Engineer: An aspartate on one of the target's helices sits among several binder side chains, two of them arginines. The target is an HTH arsR-type domain-containing protein from Candidatus Heimdallarchaeota archaeon LC_3, and the binder is a nanobody.

Target sequence: MDGIILTQDRVDPKKTIVLILEDFTEATTAEIIDEAANISNECKDRVPRTLIALEKEGIVQKFISKERKAIVWKLHGSVAL

Starting nanobody: EVQLVESGGGLVQTGDSLRLSCAASGSITGILFMAWFRQAPGKQRELVARVYINGNIRYADFAKVRFTISRDTAKQTVYLQMSSLRPEDTAVYYCAVYDQYGRYWGQGTQVTVSS

Here is the predicted structure of the unmutated complex.
């Protein structure tokens, strides 16, 4: 029974961010937080540290977008959709 | 584990409405959000709308006024109500379901809007 949860305890912040980024060419931290808030408050609150962890693991990259005048995140090329 | 079947597409006239349906089968306990995408000939697949597990909705800019996404959790079904259709809405429309393991696509349903 401990492994059977209705929804929220099974939401993995790392996997959630990857799913969000699969649908975006690029996204700011704030945009990712906004998307994650629609899934769970736990995911929303963990986005910044989870992005750093994903970057260290080589799963996401950050870039400066001149078009958006902001730092943006995207999936690393080898983790592409 | 999750299977998606879209329906409701067809050939319609400018100004008409259509309602697309996507029935999901299999286990739904892991679903985080569901979405509609579309792909016009020669273009990349683009998000139309998504509905999250908490019930919140996000629309692409082109869809905000004329399209409505909704979900029937009892039937494991997501809908796209399209109004005031125009020729540029011509595309294959795809349902997507997201769980903690990945994104799953339906087969697509063709919508063709004649002038």
């Amino acid at each position: 029974m401990d492994g059977i949860i209705l929804t929220q305890d099974r939401v993995d912040p790392k996997k959630t961010i990857v799913l969000i980024l699969e649908d975006f060419t690029e996204a700011t931290t704030a945009e990712i937080i906004d998307e994650a808030a629609n899934i769970s408050n736990e995911c929303k609150d963990r986005v910044p540290r989870t992005l750093i962890a994903l970057e260290k693991e080589g799963i996401v990259q950050k870039f400066i977008s001149k078009e958006r005048k902001a730092i943006v995140w995207k999936l690393h090329g080898s983790v592409a959709l | 584990e999750v299977q998606l079947v879209e329906s409701g597409g067809g050939l319609v006239q400018t100004g008409d409405s259509l309602r697309l349906s996507c029935a999901a089968s299999g286990s739904i306990t892991g679903i985080l959000f569901m979405a509609w995408f579309r792909q016009a000939p020669g273009k990349q697949r683009e998000l139309v709308a998504r509905v999250y597990i908490n019930g919140n909705i996000r629309y692409a800019d082109f869809a905000k006024v004329r399209f409505t996404i909704s979900r029937d959790t009892a039937k494991q079904t997501v809908y796209l109500q399209m109004s005031s259709l125009r020729p540029e809405d011509t595309a294959v429309y795809y349902c997507a379901v997201y769980d903690q393991y990945g994104r799953y696509w339906g087969q697509g349903t063709q919508v063709t809007v004649s002038s």

How do they meet?

Analyst: That aspartate is the target's D23. It forms salt bridges with the binder's R50 and R103, takes a hydrogen bond from Y98 and lies against F37. The binder's CDR2 covers target E35, N38 and I39, while CDR1 reaches target V11 and I39. Numbering is sequential along each chain, not an antibody scheme. All structures and outcomes here are computed predictions, and none has been measured.

Engineer: Do the binder mutations N54T and R58K bring a gain in affinity?

Analyst: Yes, predicted affinity improves, and this becomes the current lead. In CDR2, N54 only rests against target N38, whereas T54 hydrogen-bonds to its backbone and also touches I39. K58 keeps the salt bridge to target E35 and adds one to D34. Either mutation could be responsible.

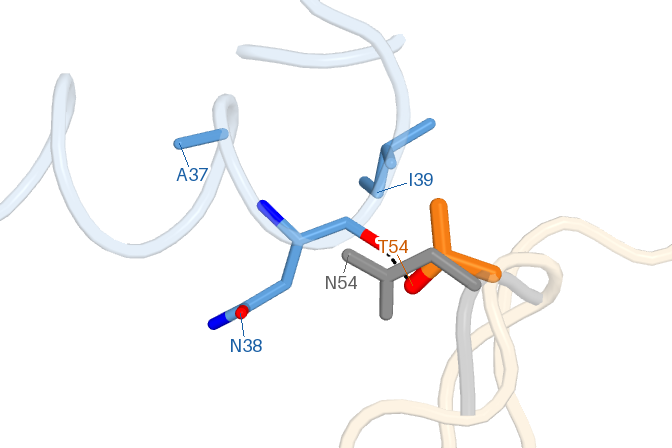
N54T beside target A37, N38 and I39, with the old side chain gray, the new one orange and target residues blue. In every panel, a dashed line is a polar contact in that particular model; a bond that most other predictions lack is treated as absent in the text.

Engineer: Do Y98V and G102A, in CDR3, sacrifice binding strength?

Analyst: Yes, predicted strength drops. Valine still touches target L19 but has neither the length nor the hydroxyl for tyrosine's hydrogen bond to D23. G102 only grazes L19 and A102 makes no lasting contact, so position 98 is the likelier cause.

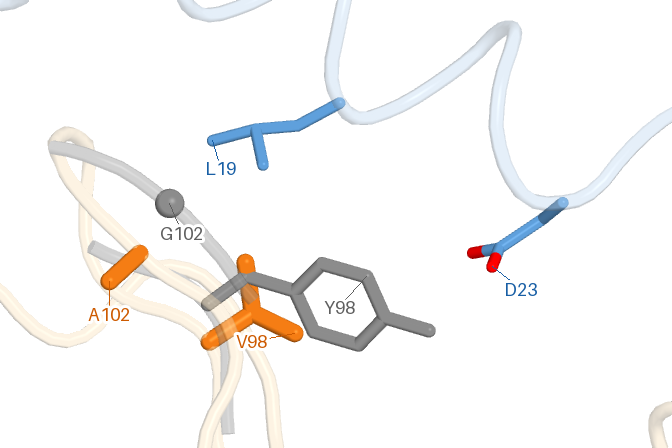
Y98V and G102A with target L19 and D23.

Engineer: Say what L32H and I53T do to the interaction.

Analyst: They loosen it in the prediction. L32 in CDR1 brushes target V11, T16, L19 and I39, and I53 in CDR2 rests on I39. Neither polar replacement holds a contact, the binder shifts, and T54 loses target N38 and I39. This largely greasy patch may prefer nonpolar partners.

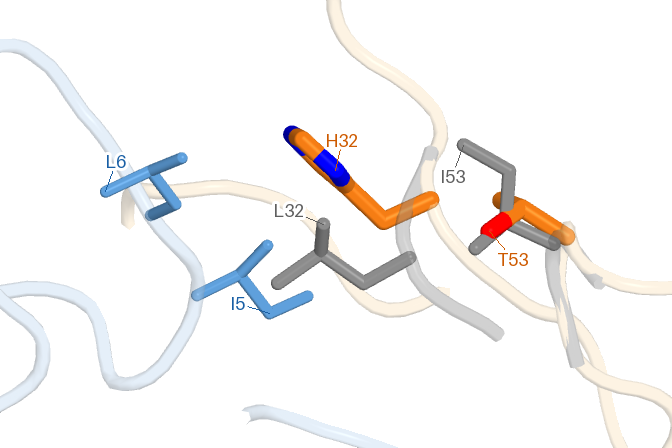
L32H and I53T with target I5 and L6, the old binder laid onto the new pose.

Engineer: Is there an affinity gain from T54V with D99N?

Analyst: No, computed affinity falls. Valine has threonine's shape without its hydroxyl, so the hydrogen bond to the target's N38 backbone goes and the packing fades. Position 99 in CDR3 skims target L19 either way. That points to the hydroxyl, though the lost charge at 99 could contribute.

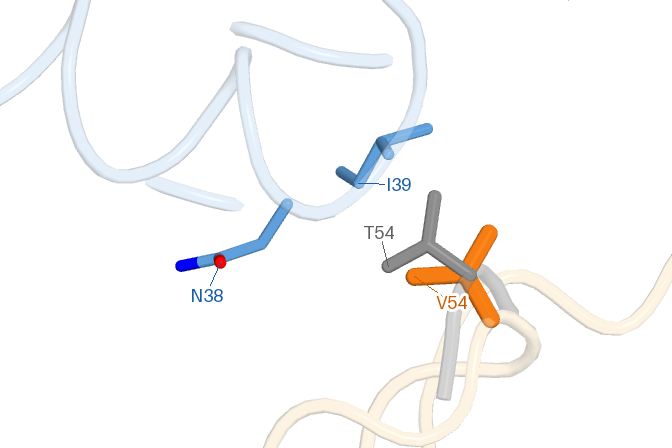
T54V with target N38 and I39.

Engineer: Do G30L and F33M, in CDR1, cost any strength?

Analyst: No, predicted strength improves, making this the current lead. Position 30 has no stable target contact before or after. M33 keeps phenylalanine's contact with target L19 but gives up I39, and K58 loses its bridge to target D34. The contacts don't explain the gain.

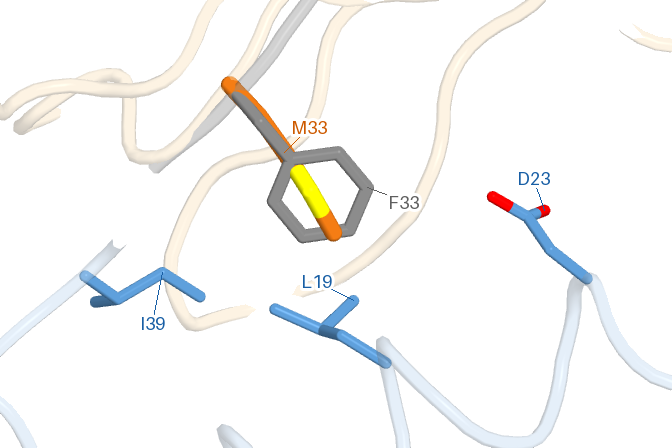
F33M with target L19, D23 and I39.

Engineer: What do M33L and Y52D do to the interaction?

Analyst: They loosen it greatly in the model, which finds no reliable binding arrangement. In the current lead, M33 touches target L19, while Y52 hydrogen-bonds to E35 and lies against N38. Aspartate would put a negative charge near that glutamate, a plausible cause, although M33L is not tested alone.

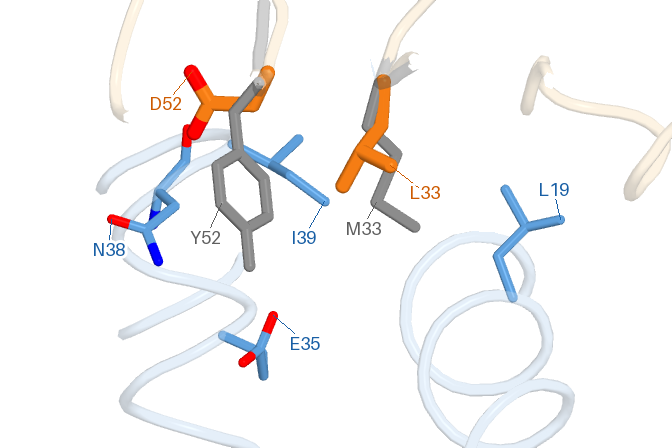
Y52D and M33L with target L19, E35, N38 and I39, the variant laid onto the earlier design's pose.

Engineer: Does reverting with T54N and K58R raise affinity?

Analyst: No, predicted affinity is about unchanged, and the current lead stays. N54 hydrogen-bonds to target N38, including backbone to backbone, and R58 bridges to both D34 and E35. Either pair seems to serve here, so the earlier advantage of T54 with K58 may depend on the surrounding sequence.

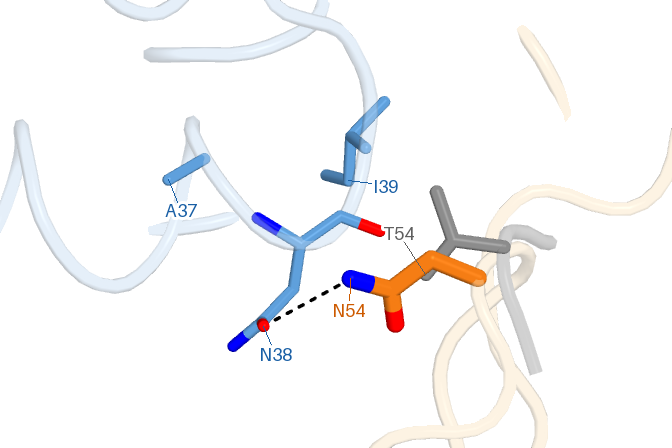
T54N with target A37, N38 and I39.

Engineer: Is strength sacrificed by D99T and R103K?

Analyst: No, modelled strength is roughly preserved, and neither is carried forward. In CDR3, lysine keeps arginine's salt bridge to target D23 but drops its packing and backbone hydrogen bond with E22. Position 99 still just skims target L19. Those E22 contacts appear dispensable in this setting.

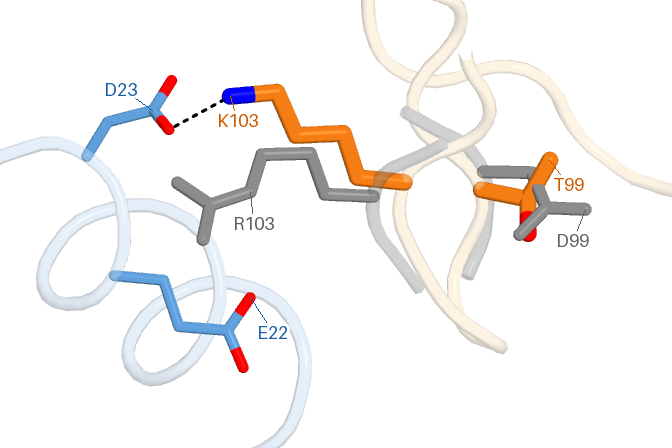
R103K and D99T with target E22 and D23.

Engineer: Say what Y101G and R103Y do to the interaction.

Analyst: They tighten it greatly in the prediction, and this becomes the current lead. Y103 trades the salt bridge for a hydrogen bond to target D23 and lies against both E22 and D23. Y101 only grazes target K15, and glycine loses even that. The binder's L32 and Y52 also settle onto target I39. A ring that packs and donates a hydrogen bond may fit better than a flexible cation, but glycine could help by freeing the loop.

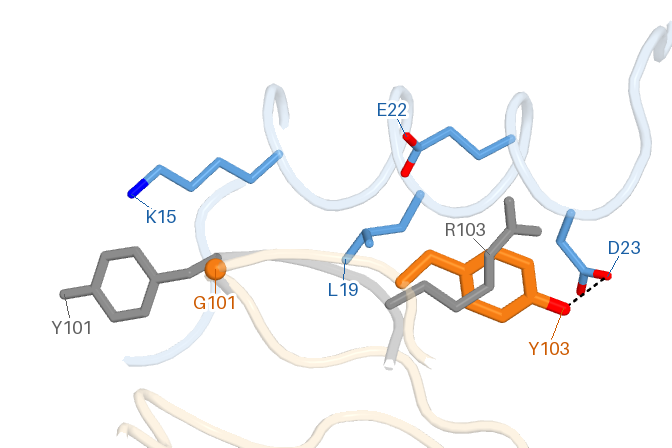
R103Y and Y101G with target K15, L19, E22 and D23.

Engineer: Do R50S and G102K gain affinity?

Analyst: No, predicted affinity falls sharply, with no trustworthy pose. R50 in CDR2 bridges target D23 and E35, which short, neutral serine cannot do. Lysine also adds bulk where glycine sits close to target L19, so both are suspects.

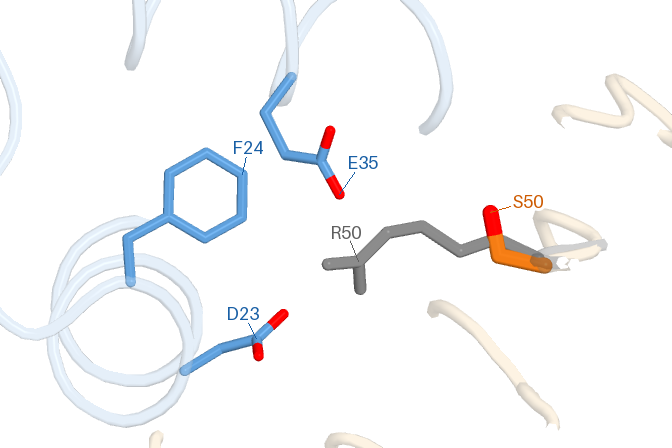
R50S with target D23, F24 and E35, the variant laid onto the earlier design's pose.

Engineer: Do L32T and Y52H give up strength?

Analyst: Yes, a great deal in the prediction, and no convincing complex forms. In the current lead both residues rest on target I39, and Y52 also covers N38 and hydrogen-bonds to E35. Threonine offers less nonpolar surface, and histidine probably lacks tyrosine's reach.

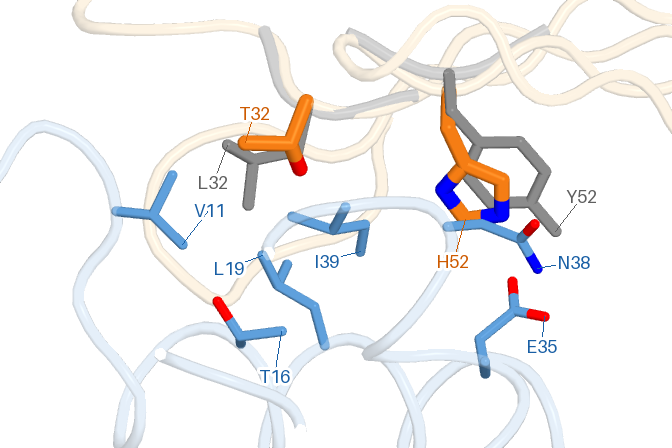
Y52H and L32T with target V11, T16, L19, E35, N38 and I39, the variant laid onto the earlier design's pose.

Engineer: How do Y52N and Y98M affect the interaction?

Analyst: The modelled interaction loosens severely, leaving no dependable pose. Y52 hydrogen-bonds to target E35, and Y98 does so to D23 while nestling against L19, I20 and I39. Asparagine is much shorter and methionine has no hydroxyl. Both rings go together, so their shares of the loss are unknown.

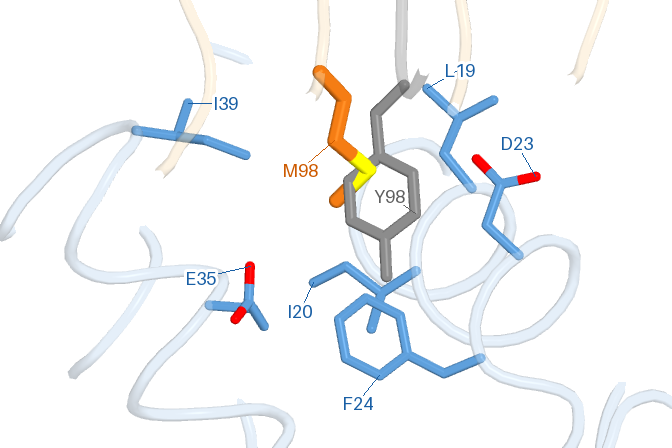
Y98M with target L19, I20, D23, F24, E35 and I39.

Engineer: Are L32I and Y98F affinity-gaining mutations?

Analyst: No, computed affinity is far lower. I32 keeps leucine's contact with target I39. F98 lacks only the hydroxyl, yet loses target D23, I20 and I39, retaining just L19. This suggests that the hydrogen bond also seats the ring, though L32I may play a part.

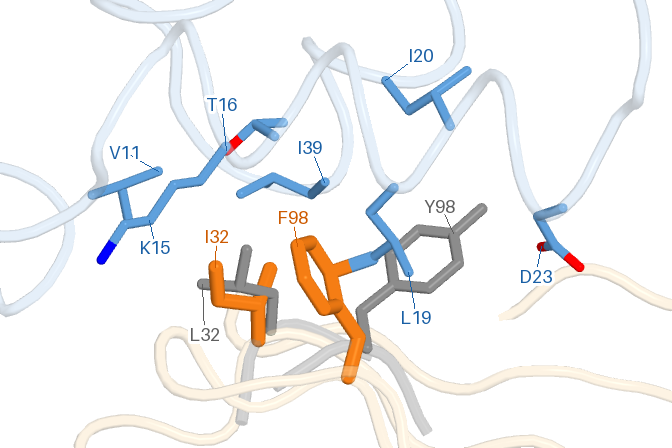
Y98F and L32I with target V11, K15, T16, L19, I20, D23 and I39.

Engineer: Do R50N and Y103H sacrifice strength?

Analyst: Yes, predicted strength drops steeply. N50 loses both of arginine's salt bridges, and H103 touches target E22 but no longer D23. The binder's Y52 and Y98 also slip off target I39. Removing two partners of D23 at once probably unsettles the neighboring packing.

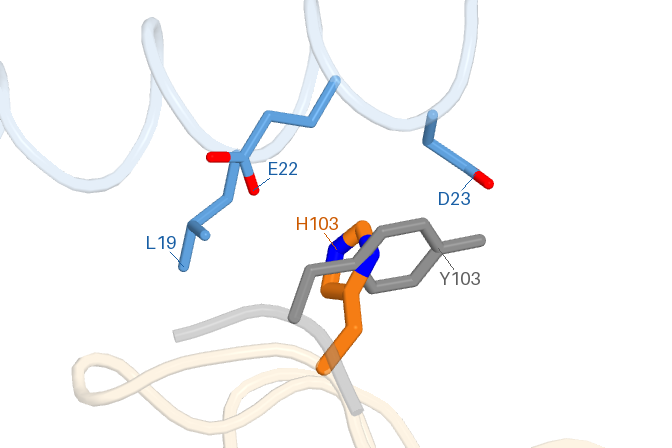
Y103H with target L19, E22 and D23.

Engineer: Say what Q100N and Y103K do to the interaction.

Analyst: They loosen it in the model. Q100 in CDR3 hydrogen-bonds to the backbone of target loop residues R10 and D12 and touches V11; shorter asparagine keeps only the R10 bond. K103 touches target E22 and bridges to D23, while R50 loses its bridge to E35. Keeping a partner for D23 may be why this loss is milder than the previous one.

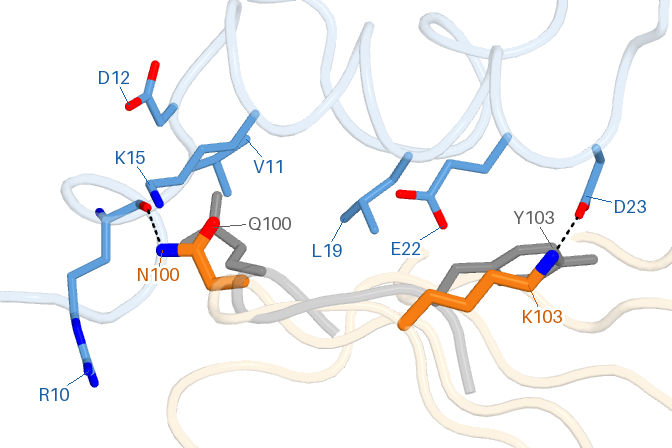
Q100N and Y103K with target R10, V11, D12, K15, L19, E22 and D23.

Engineer: Does affinity rise with I53T and Y103F?

Analyst: No, predicted affinity falls a long way. T53 still touches target I39. F103, without a hydroxyl, loses target D23 and only brushes E22, and Y98 comes away from target I20 and I39. The hydroxyl looks important, but I53T also featured in an earlier unfavorable trial and may share the blame.

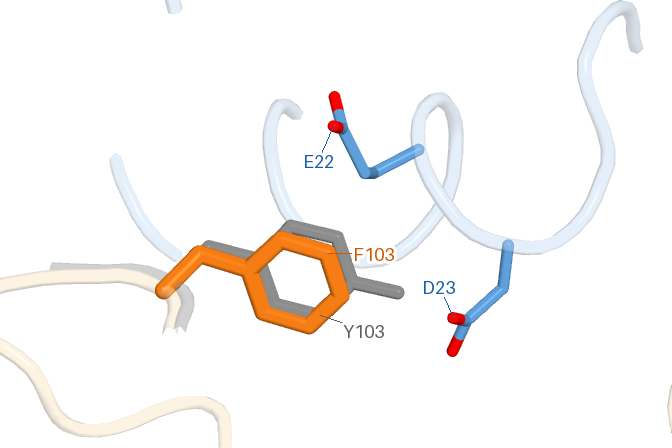
Y103F with target E22 and D23, the old binder laid onto the new pose.

Engineer: Is there a cost in strength from Y98K and Y103V?

Analyst: Yes, the computed cost is large. K98 bridges to target D23 and both touches L19 and hydrogen-bonds to its backbone, but loses I20 and I39. V103 loses D23 and merely skims L19 and E22. A salt bridge apparently cannot make up for both tyrosines.

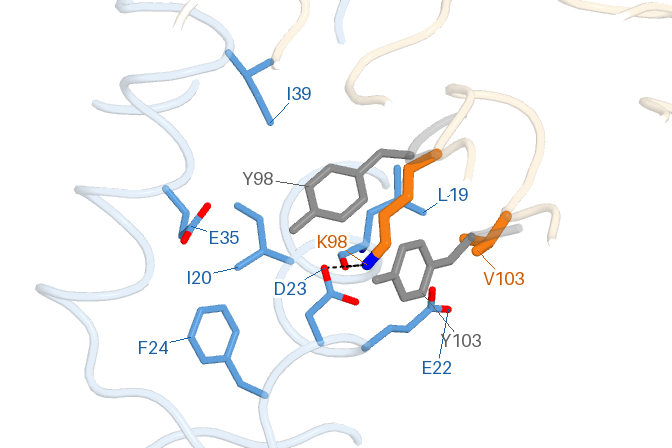
Y98K and Y103V with target L19, I20, E22, D23, F24, E35 and I39.

Engineer: What do I53P and Y98N do to the interaction?

Analyst: They loosen it greatly in the prediction, and the binder moves. P53 leaves target I39 for L6, T7 and Q8. N98 retains only target L19, and Y103 loses its packing on E22 and D23. Asparagine is probably too short to replace tyrosine, and proline may distort CDR2.

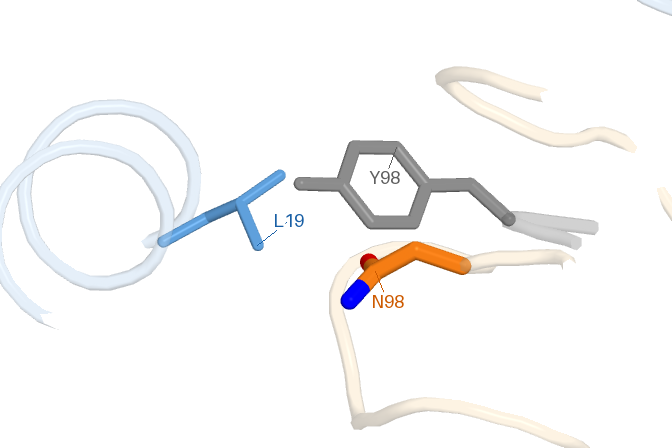
Y98N with target L19, the old binder laid onto the new pose.

Engineer: Which design comes out best, and what does this target want?

Analyst: The best carries G30L, F33M, N54T, R58K, Y101G and R103Y. It is predicted to bind far better than the start, with a confidently modelled interface.

Final sequence: EVQLVESGGGLVQTGDSLRLSCAASGSITLILMMAWFRQAPGKQRELVARVYITGNIKYADFAKVRFTISRDTAKQTVYLQMSSLRPEDTAVYYCAVYDQGGYYWGQGTQVTVSS

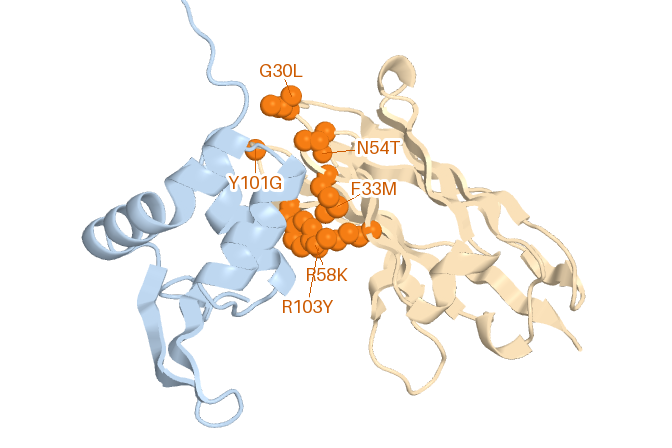
The whole final complex, with the target pale blue, the binder pale orange and side chains that differ from the start as orange spheres.

Analyst: The predictions favor surrounding the target's D23 and E35 with side chains that donate hydrogen bonds and have enough reach. On the binder, that means arginine at 50 to bridge both acids, tyrosines at 98 and 103 for D23, and tyrosine at 52 for E35. Their rings also cover target L19, I20, E22, N38 and I39.

Around that core, they favor nonpolar L32 and I53 against target I39, threonine or asparagine at 54 for N38, lysine or arginine at 58 for E35, and glutamine at 100 for the target loop's backbone. L30, M33 and G101 come with predicted gains, but their individual roles are unresolved.

Since every trial pairs two mutations, each preference is an inference. With that limit, the predictions argue against shortening R50, placing an acid at 52, removing the hydroxyl at 98 or 103, or trading those tyrosines for charge alone.